# Shaping a nanobody against RlpA

A phenylalanine on a loop was the landmark of this site on RlpA, a probable bacterial endolytic peptidoglycan transglycosylase. Several residues of the starting binder, a 113-residue nanobody, gathered around it.

Target sequence: MRRLSGTALSAFVLLATGCLAPRPVYRAGPSVTRLLGGFEQRGVASFYGTGFQGRLTASGEVFDMNDMTCAHRTLPFGTILRVENLGNGREATVRVNDRGPFVGGRIIDLSRGAAERLGMLESGTAEVLLRVVGVEDDS

Starting nanobody: DVQLVESGGGLVQPGGSLRLSCAASESFFSGYGAAWYRQGPGEQRELVAVILDDGDTDYADSVKGRFTISRDNAKNMVYLLMSNLRPEDTAVYYCNRGRADPWGQGTQVTVSS

Co-folded model of the target and the binder:
Amino acid sequence: MRRLSGTALSAFVLLATGCLAPRPVYRAGPSVTRLLGGFEQRGVASFYGTGFQGRLTASGEVFDMNDMTCAHRTLPFGTILRVENLGNGREATVRVNDRGPFVGGRIIDLSRGAAERLGMLESGTAEVLLRVVGVEDDS
Amino acid sequence: DVQLVESGGGLVQPGGSLRLSCAASESFFSGYGAAWYRQGPGEQRELVAVILDDGDTDYADSVKGRFTISRDNAKNMVYLLMSNLRPEDTAVYYCNRGRADPWGQGTQVTVSS
């Protein structure tokens, strides 16, 4: 795994320490804000749903497959992504609350609800473009 | 019915080493990668090391150069070799393949003099 978000964020570690928060597992602070205007990532998305309903995500939330959420390897929890399905042009907005996938070539696992919005339930996967558009609860 | 069993934790002095193991059913890691997390007292769970299905690895900055994740595909096992341990590494360590899969009980690592 390339630590794209983490690697870029390591250059910004001093900026994050200005917030003086106890170092949470989820890198809080300005690093995600600096990514807002430029982050893009292209790759394969998949999704997860029924078999995971009610289980605990890596952020500590209870997974609800009907919410608009996703798993990403490195983006901070709470990051808001615009996801475009490049095969059909559909878009959805999701929030990072989980980690993974740890499969080469896959860059994001979407909740089933997000995958439905993107028209990818039948295929199981889609080529997507990700853009960071915000951060939930971080200001 | 997938079960994850972490083992290999214990009490160790600073500078010491431990090797954690993660056993799962024969098919759990096949076609997937794996990760180790840790949770210290009063903290949220932190991703520590990742090994992708293709063998690529990555690590949290706090453990780079000291920890090594590896796997044995034939045994469906994942390992974390921890060297030069520090008191800050004290935590319960968990393995997972990501995305809300079931969590095991974890294995306690305690680093104290």

All structures and shifts in binding were computed, not measured. Numbering runs sequentially along each chain and follows no antibody scheme.

The landmark, target F102, lay against binder A35, V50 and L52 and made backbone hydrogen bonds with binder G33 and D53. In CDR3, binder R99 formed a salt bridge with target D109, while binder A100 sat among target Y48, F52 and F63. Each mutant was built on the best design so far, called the working design.

## 1. S30I/D101L

With S30I/D101L installed, the nanobody was predicted to bind about as well as before. Binder position 30 made no steady contact as either residue. L101 rested against target F52, which the aspartate had only grazed, but binder G33 lost its hydrogen bond to target F102. Neither change was kept.

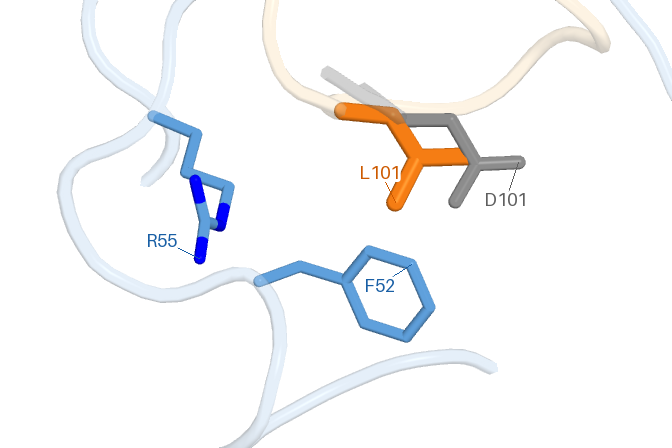
D101L beside target F52 and R55, with the old side chain gray, the new one orange and target residues blue. These views use one predicted model apiece and draw its polar contacts as dashes; the text goes by what most predictions agree on, which may be fewer bonds.

## 2. G31E/D56E

For G31E/D56E, predicted affinity was essentially neither raised nor lowered. Binder position 31 still only brushed target V103, and position 56 lost a faint contact with target M1. Although the pose shifted, both positions seemed peripheral, and the starting sequence remained the working design.

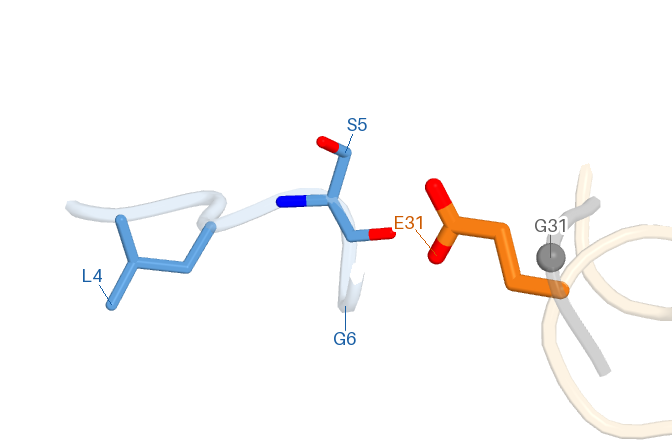
G31E with target L4, S5 and G6, the old binder laid onto the new pose.

## 3. A100P/D101L

The modeled complex suggested that A100P/D101L greatly tightened binding. P100 kept the alanine's contacts with target Y48, F52 and F63 and added R55 and T57, giving up a backbone hydrogen bond to target D98. L101 again lay against target F52. Binder R99 traded its backbone bond with target R99 for a hydrogen bond to the backbone of target F47, and binder L47 reached target R99.

Proline may have filled the aromatic pocket while stiffening the loop, though it was never tried alone. This mutant became the working design.

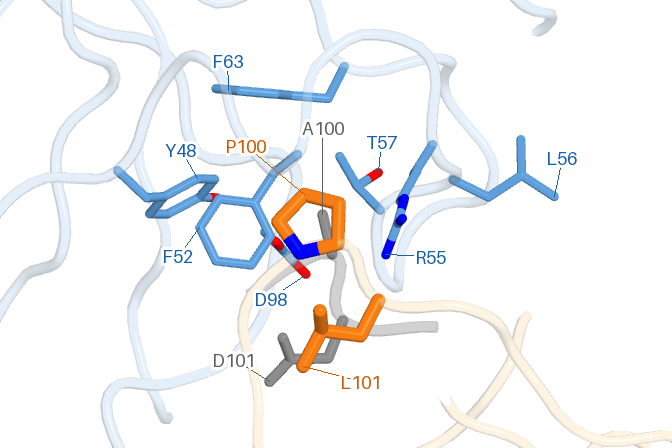
A100P/D101L among target Y48, F52, R55, T57 and F63.

## 4. R99W/P100I

Next came R99W/P100I, which sharply worsened predicted binding and yielded no reliable pose. Tryptophan could not replace the arginine's salt bridge to target D109, and branched isoleucine may have fitted the proline's pocket poorly. The pair was discarded.

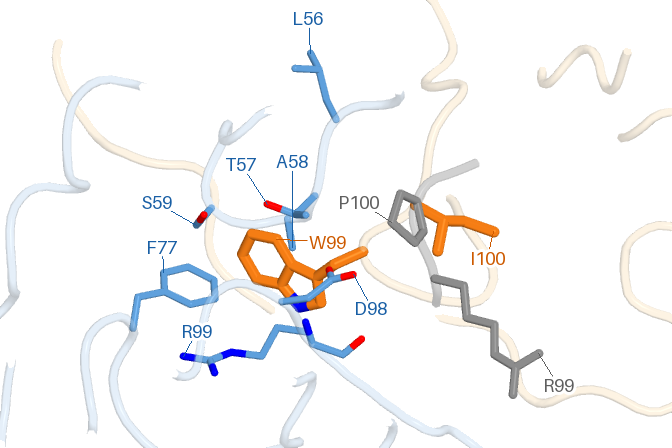
R99W/P100I laid onto the earlier pose, near target L56, T57, A58, D98 and R99.

## 5. G33S/G98D

With G33S/G98D, computed binding weakened greatly, and the nanobody could not be placed with confidence. Both glycines had skimmed target F102, and G98 also target R99. Side chains here may have crowded the interface or restricted backbone shapes that glycine allows. Both glycines stayed.

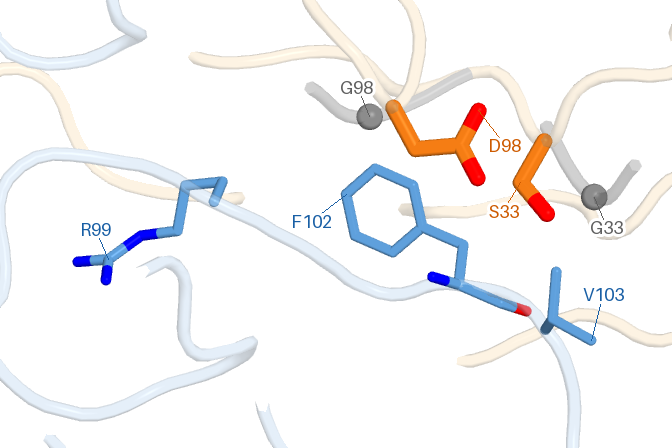
G33S/G98D near target R99, F102 and V103.

## 6. G98M/R99K

Grafting G98M/R99K onto the working design greatly loosened its predicted grip, leaving no trustworthy pose. Lysine preserved the charge facing target D109 but lacked the arginine's broad hydrogen-bonding group, while methionine added bulk near target F102. Either could have been responsible, and neither was retained.

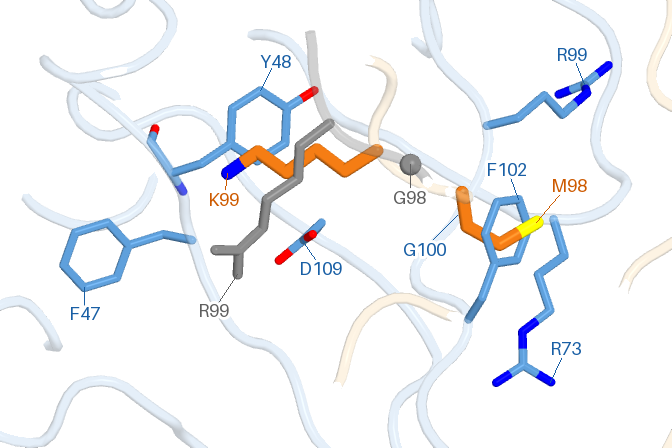
G98M/R99K laid onto the earlier pose, with target F47, Y48, R99, F102 and D109.

## 7. D53M/P100F

With D53M/P100F installed, the nanobody was predicted to be a far inferior binder, and no dependable complex emerged. Binder D53 had engaged target F102, V103 and G104 through hydrogen bonds and packing. Methionine removed its polar side chain, and phenylalanine may have been too large for the proline's pocket. The mutant was set aside.

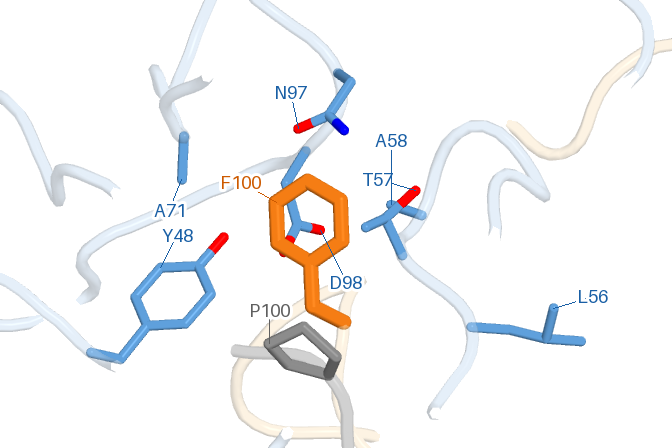
P100F laid onto the earlier pose, among target Y48, L56, T57, A58 and D98.

## 8. D53E/L101Y

For D53E/L101Y, predicted affinity fell far below that of the working design, which stood. E53 kept the hydrogen bond to target G104 but lost the backbone bond to target F102 and the packing against V103. Y101 only grazed target F52.

The pose shifted, bringing binder Y37 from target A58 to F102 and parting binder L52 from target R73. Keeping the charge at 53 had not preserved its contacts, perhaps because glutamate was longer, although the tyrosine may also have contributed.

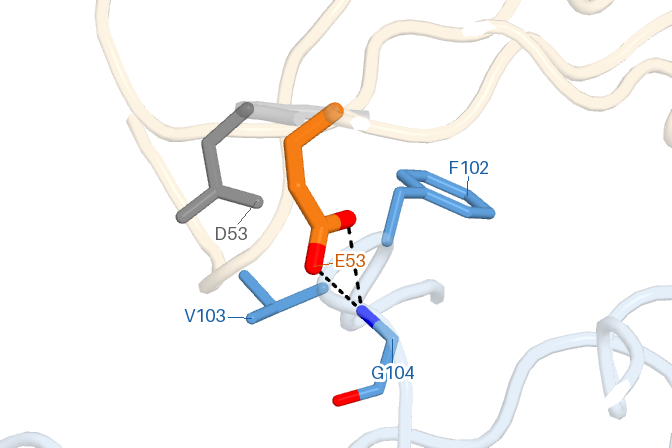
D53E beside target F102, V103 and G104.

## 9. R97L/P102Y

Modeling suggested that R97L/P102Y loosened binding severely. L97 lost the arginine's slight touch on target F102, while Y102 kept contact with target R55 and added F52. Binder L101 gained contacts too, but binder R99 let go of target F47 and Y48, and P100 of target F52. The new packing apparently failed to offset these losses, and the pair was dropped.

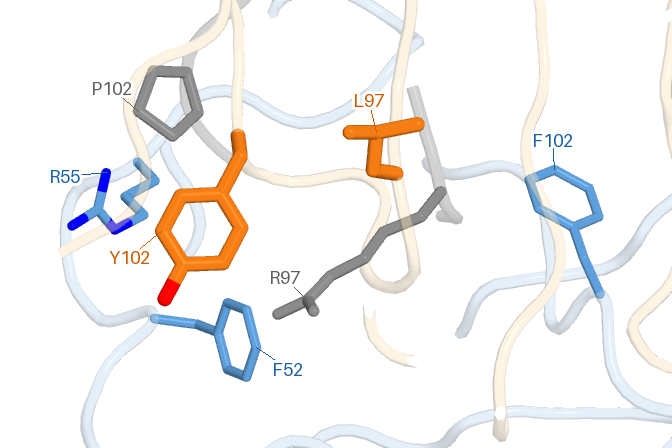
R97L/P102Y with target F52, R55 and F102.

## 10. D53E/P100L

Then came D53E/P100L, which made predicted binding much worse and gave no credible pose. Glutamate lengthened the side chain beside target V103 and G104, and leucine replaced the compact ring lodged among target Y48, F52 and F63. Hydrophobicity alone may not have sufficed in that pocket, but D53E had already appeared in another weak mutant. Neither was carried forward.

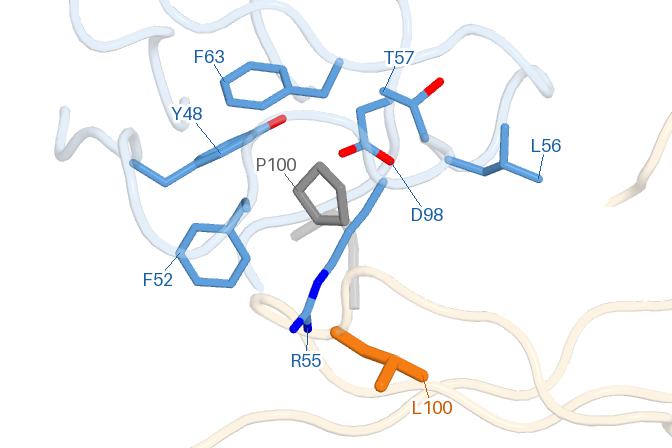
P100L laid onto the earlier pose, among target Y48, F52, R55, T57 and F63.

## 11. R99K/P100Y

With R99K/P100Y, modeled binding weakened drastically. K99 retained the salt bridge to target D109 but lost the arginine's contacts with target F47 and F52. Y100 reached target Y48 and F52 but no longer R55, T57 or F63. In the shifted pose, binder Y37 and L47 also lost their earlier packing against target A58 and against target R99 and F102, respectively. The salt bridge alone seemed insufficient, and the working design stood.

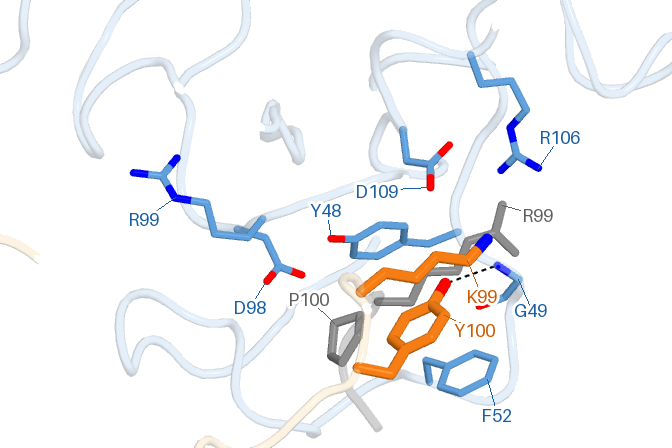
R99K/P100Y near target Y48, F52, R99, R106 and D109.

## 12. L52G/G98Y

Grafting on L52G/G98Y left the predicted grip far looser and the pose uncertain. Glycine removed the side chain that had leaned on target R73 and F102, while tyrosine put a large ring where there may have been little room. The pair was rejected.

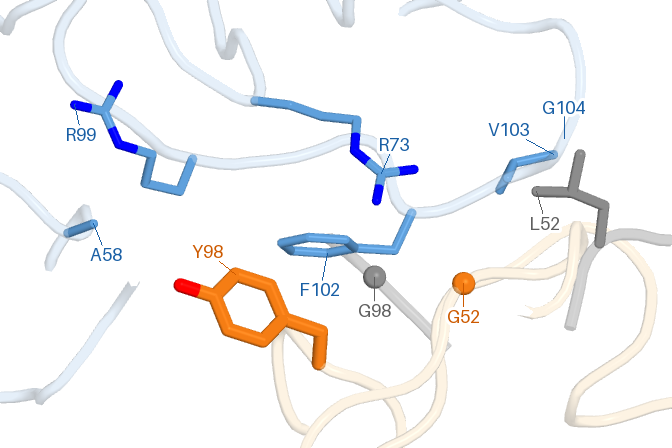
L52G/G98Y with target R73, R99, F102 and V103.

## 13. V50W/L101F

With V50W/L101F installed, the nanobody was predicted to be a far superior binder. Valine had touched only target F102, whereas W50 also reached target R73 and T74. F101 lay against target F52, as the leucine had.

A broad indole suits both an aromatic neighbor and an arginine, and phenylalanine offered ring-to-ring packing. The new contacts arose at position 50, but the two contributions were not separated. Both changes entered the working design.

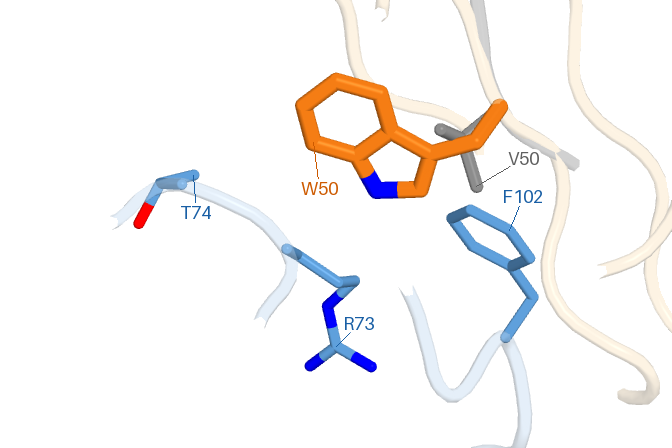
V50W beside target R73, T74 and F102.

## 14. L52K/P102I

For L52K/P102I, expected affinity dropped steeply, and no reliable pose was found. Lysine brought a positive charge to where leucine had met target R73 and F102, plausibly repelling the arginine. Isoleucine replaced a proline that had rested on target R55 and may have shaped CDR3. Neither was kept.

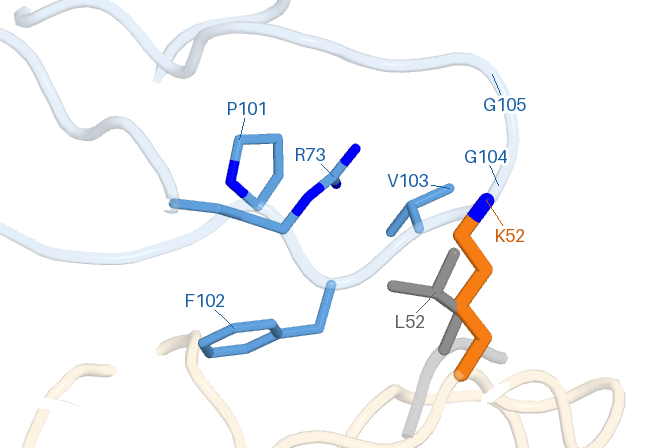
L52K laid onto the earlier pose, near target R73, F102 and V103.

## 15. D53F/P100M

Modeling indicated that D53F/P100M greatly loosened binding, with no convincing pose to inspect. A nonpolar ring replaced the aspartate beside the backbone of target G104, and a flexible chain replaced the pocketed proline. The result echoed earlier losses involving these positions, again without isolating either. The working design was unchanged.

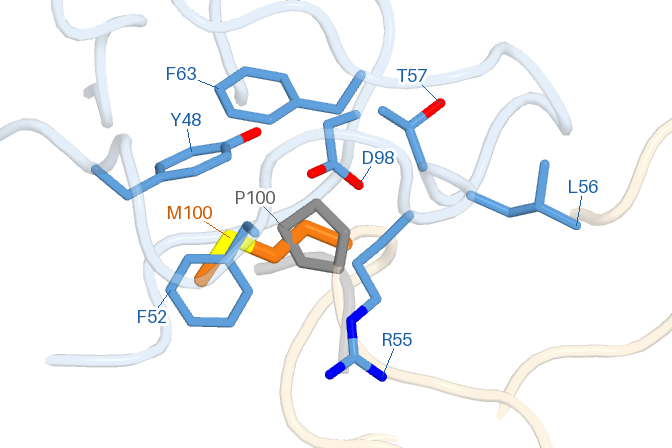
P100M laid onto the earlier pose, among target Y48, F52, R55, T57 and F63.

## 16. I51L/G98D

Next came I51L/G98D, which worsened predicted binding. Binder position 51 still only brushed target F102. D98 packed against target P101 and F102 and hydrogen-bonded to the latter's backbone, but its charge sat close to target D109. Binder P100 meanwhile lost target R55, T57 and F63. Repulsion and a less well seated proline probably outweighed the gains, and the mutant was dropped.

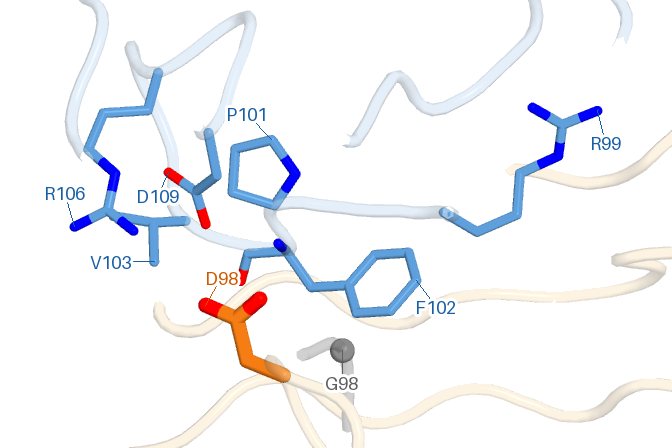
G98D near target P101, F102, R106 and D109.

## The resulting design

The best design carried V50W/A100P/D101F, accumulated from mutants 3 and 13. It was predicted to bind far better than the start, with a confidently modeled interface.

Final nanobody: DVQLVESGGGLVQPGGSLRLSCAASESFFSGYGAAWYRQGPGEQRELVAWILDDGDTDYADSVKGRFTISRDNAKNMVYLLMSNLRPEDTAVYYCNRGRPFPWGQGTQVTVSS

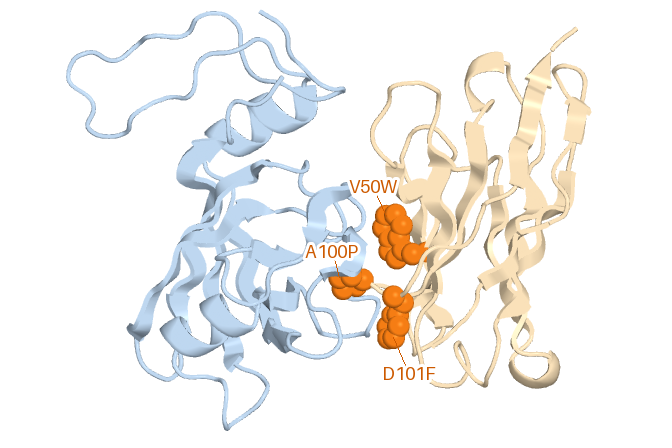
The whole final complex, with the target pale blue, the binder pale orange and side chains that differ from the start as orange spheres.

## What this target wanted

The predictions favored close packing on two aromatic patches. Around target F102, they favored a broad aromatic at binder 50, leucine at 52 and a short aspartate at 53, supported by binder A35 and L47. At target Y48, F52 and F63, they favored a compact proline at binder 100, flanked by a nonpolar side chain at 101, phenylalanine in the best design, and an arginine at 99 that reached both target D109 and the F47 backbone. Binder D1, Y37, P102 and W103 added contacts along target R55, L56 and A58.

The predictions disfavored every mutant that replaced binder D53, R99 or the installed P100, gave G98 a side chain, or altered L52 or P102. Because changes came in pairs, these warnings about single positions remained inferences. Like charges near target R73 or D109 looked best avoided, as did extra contacts gained at the cost of unseating binder R99 and P100.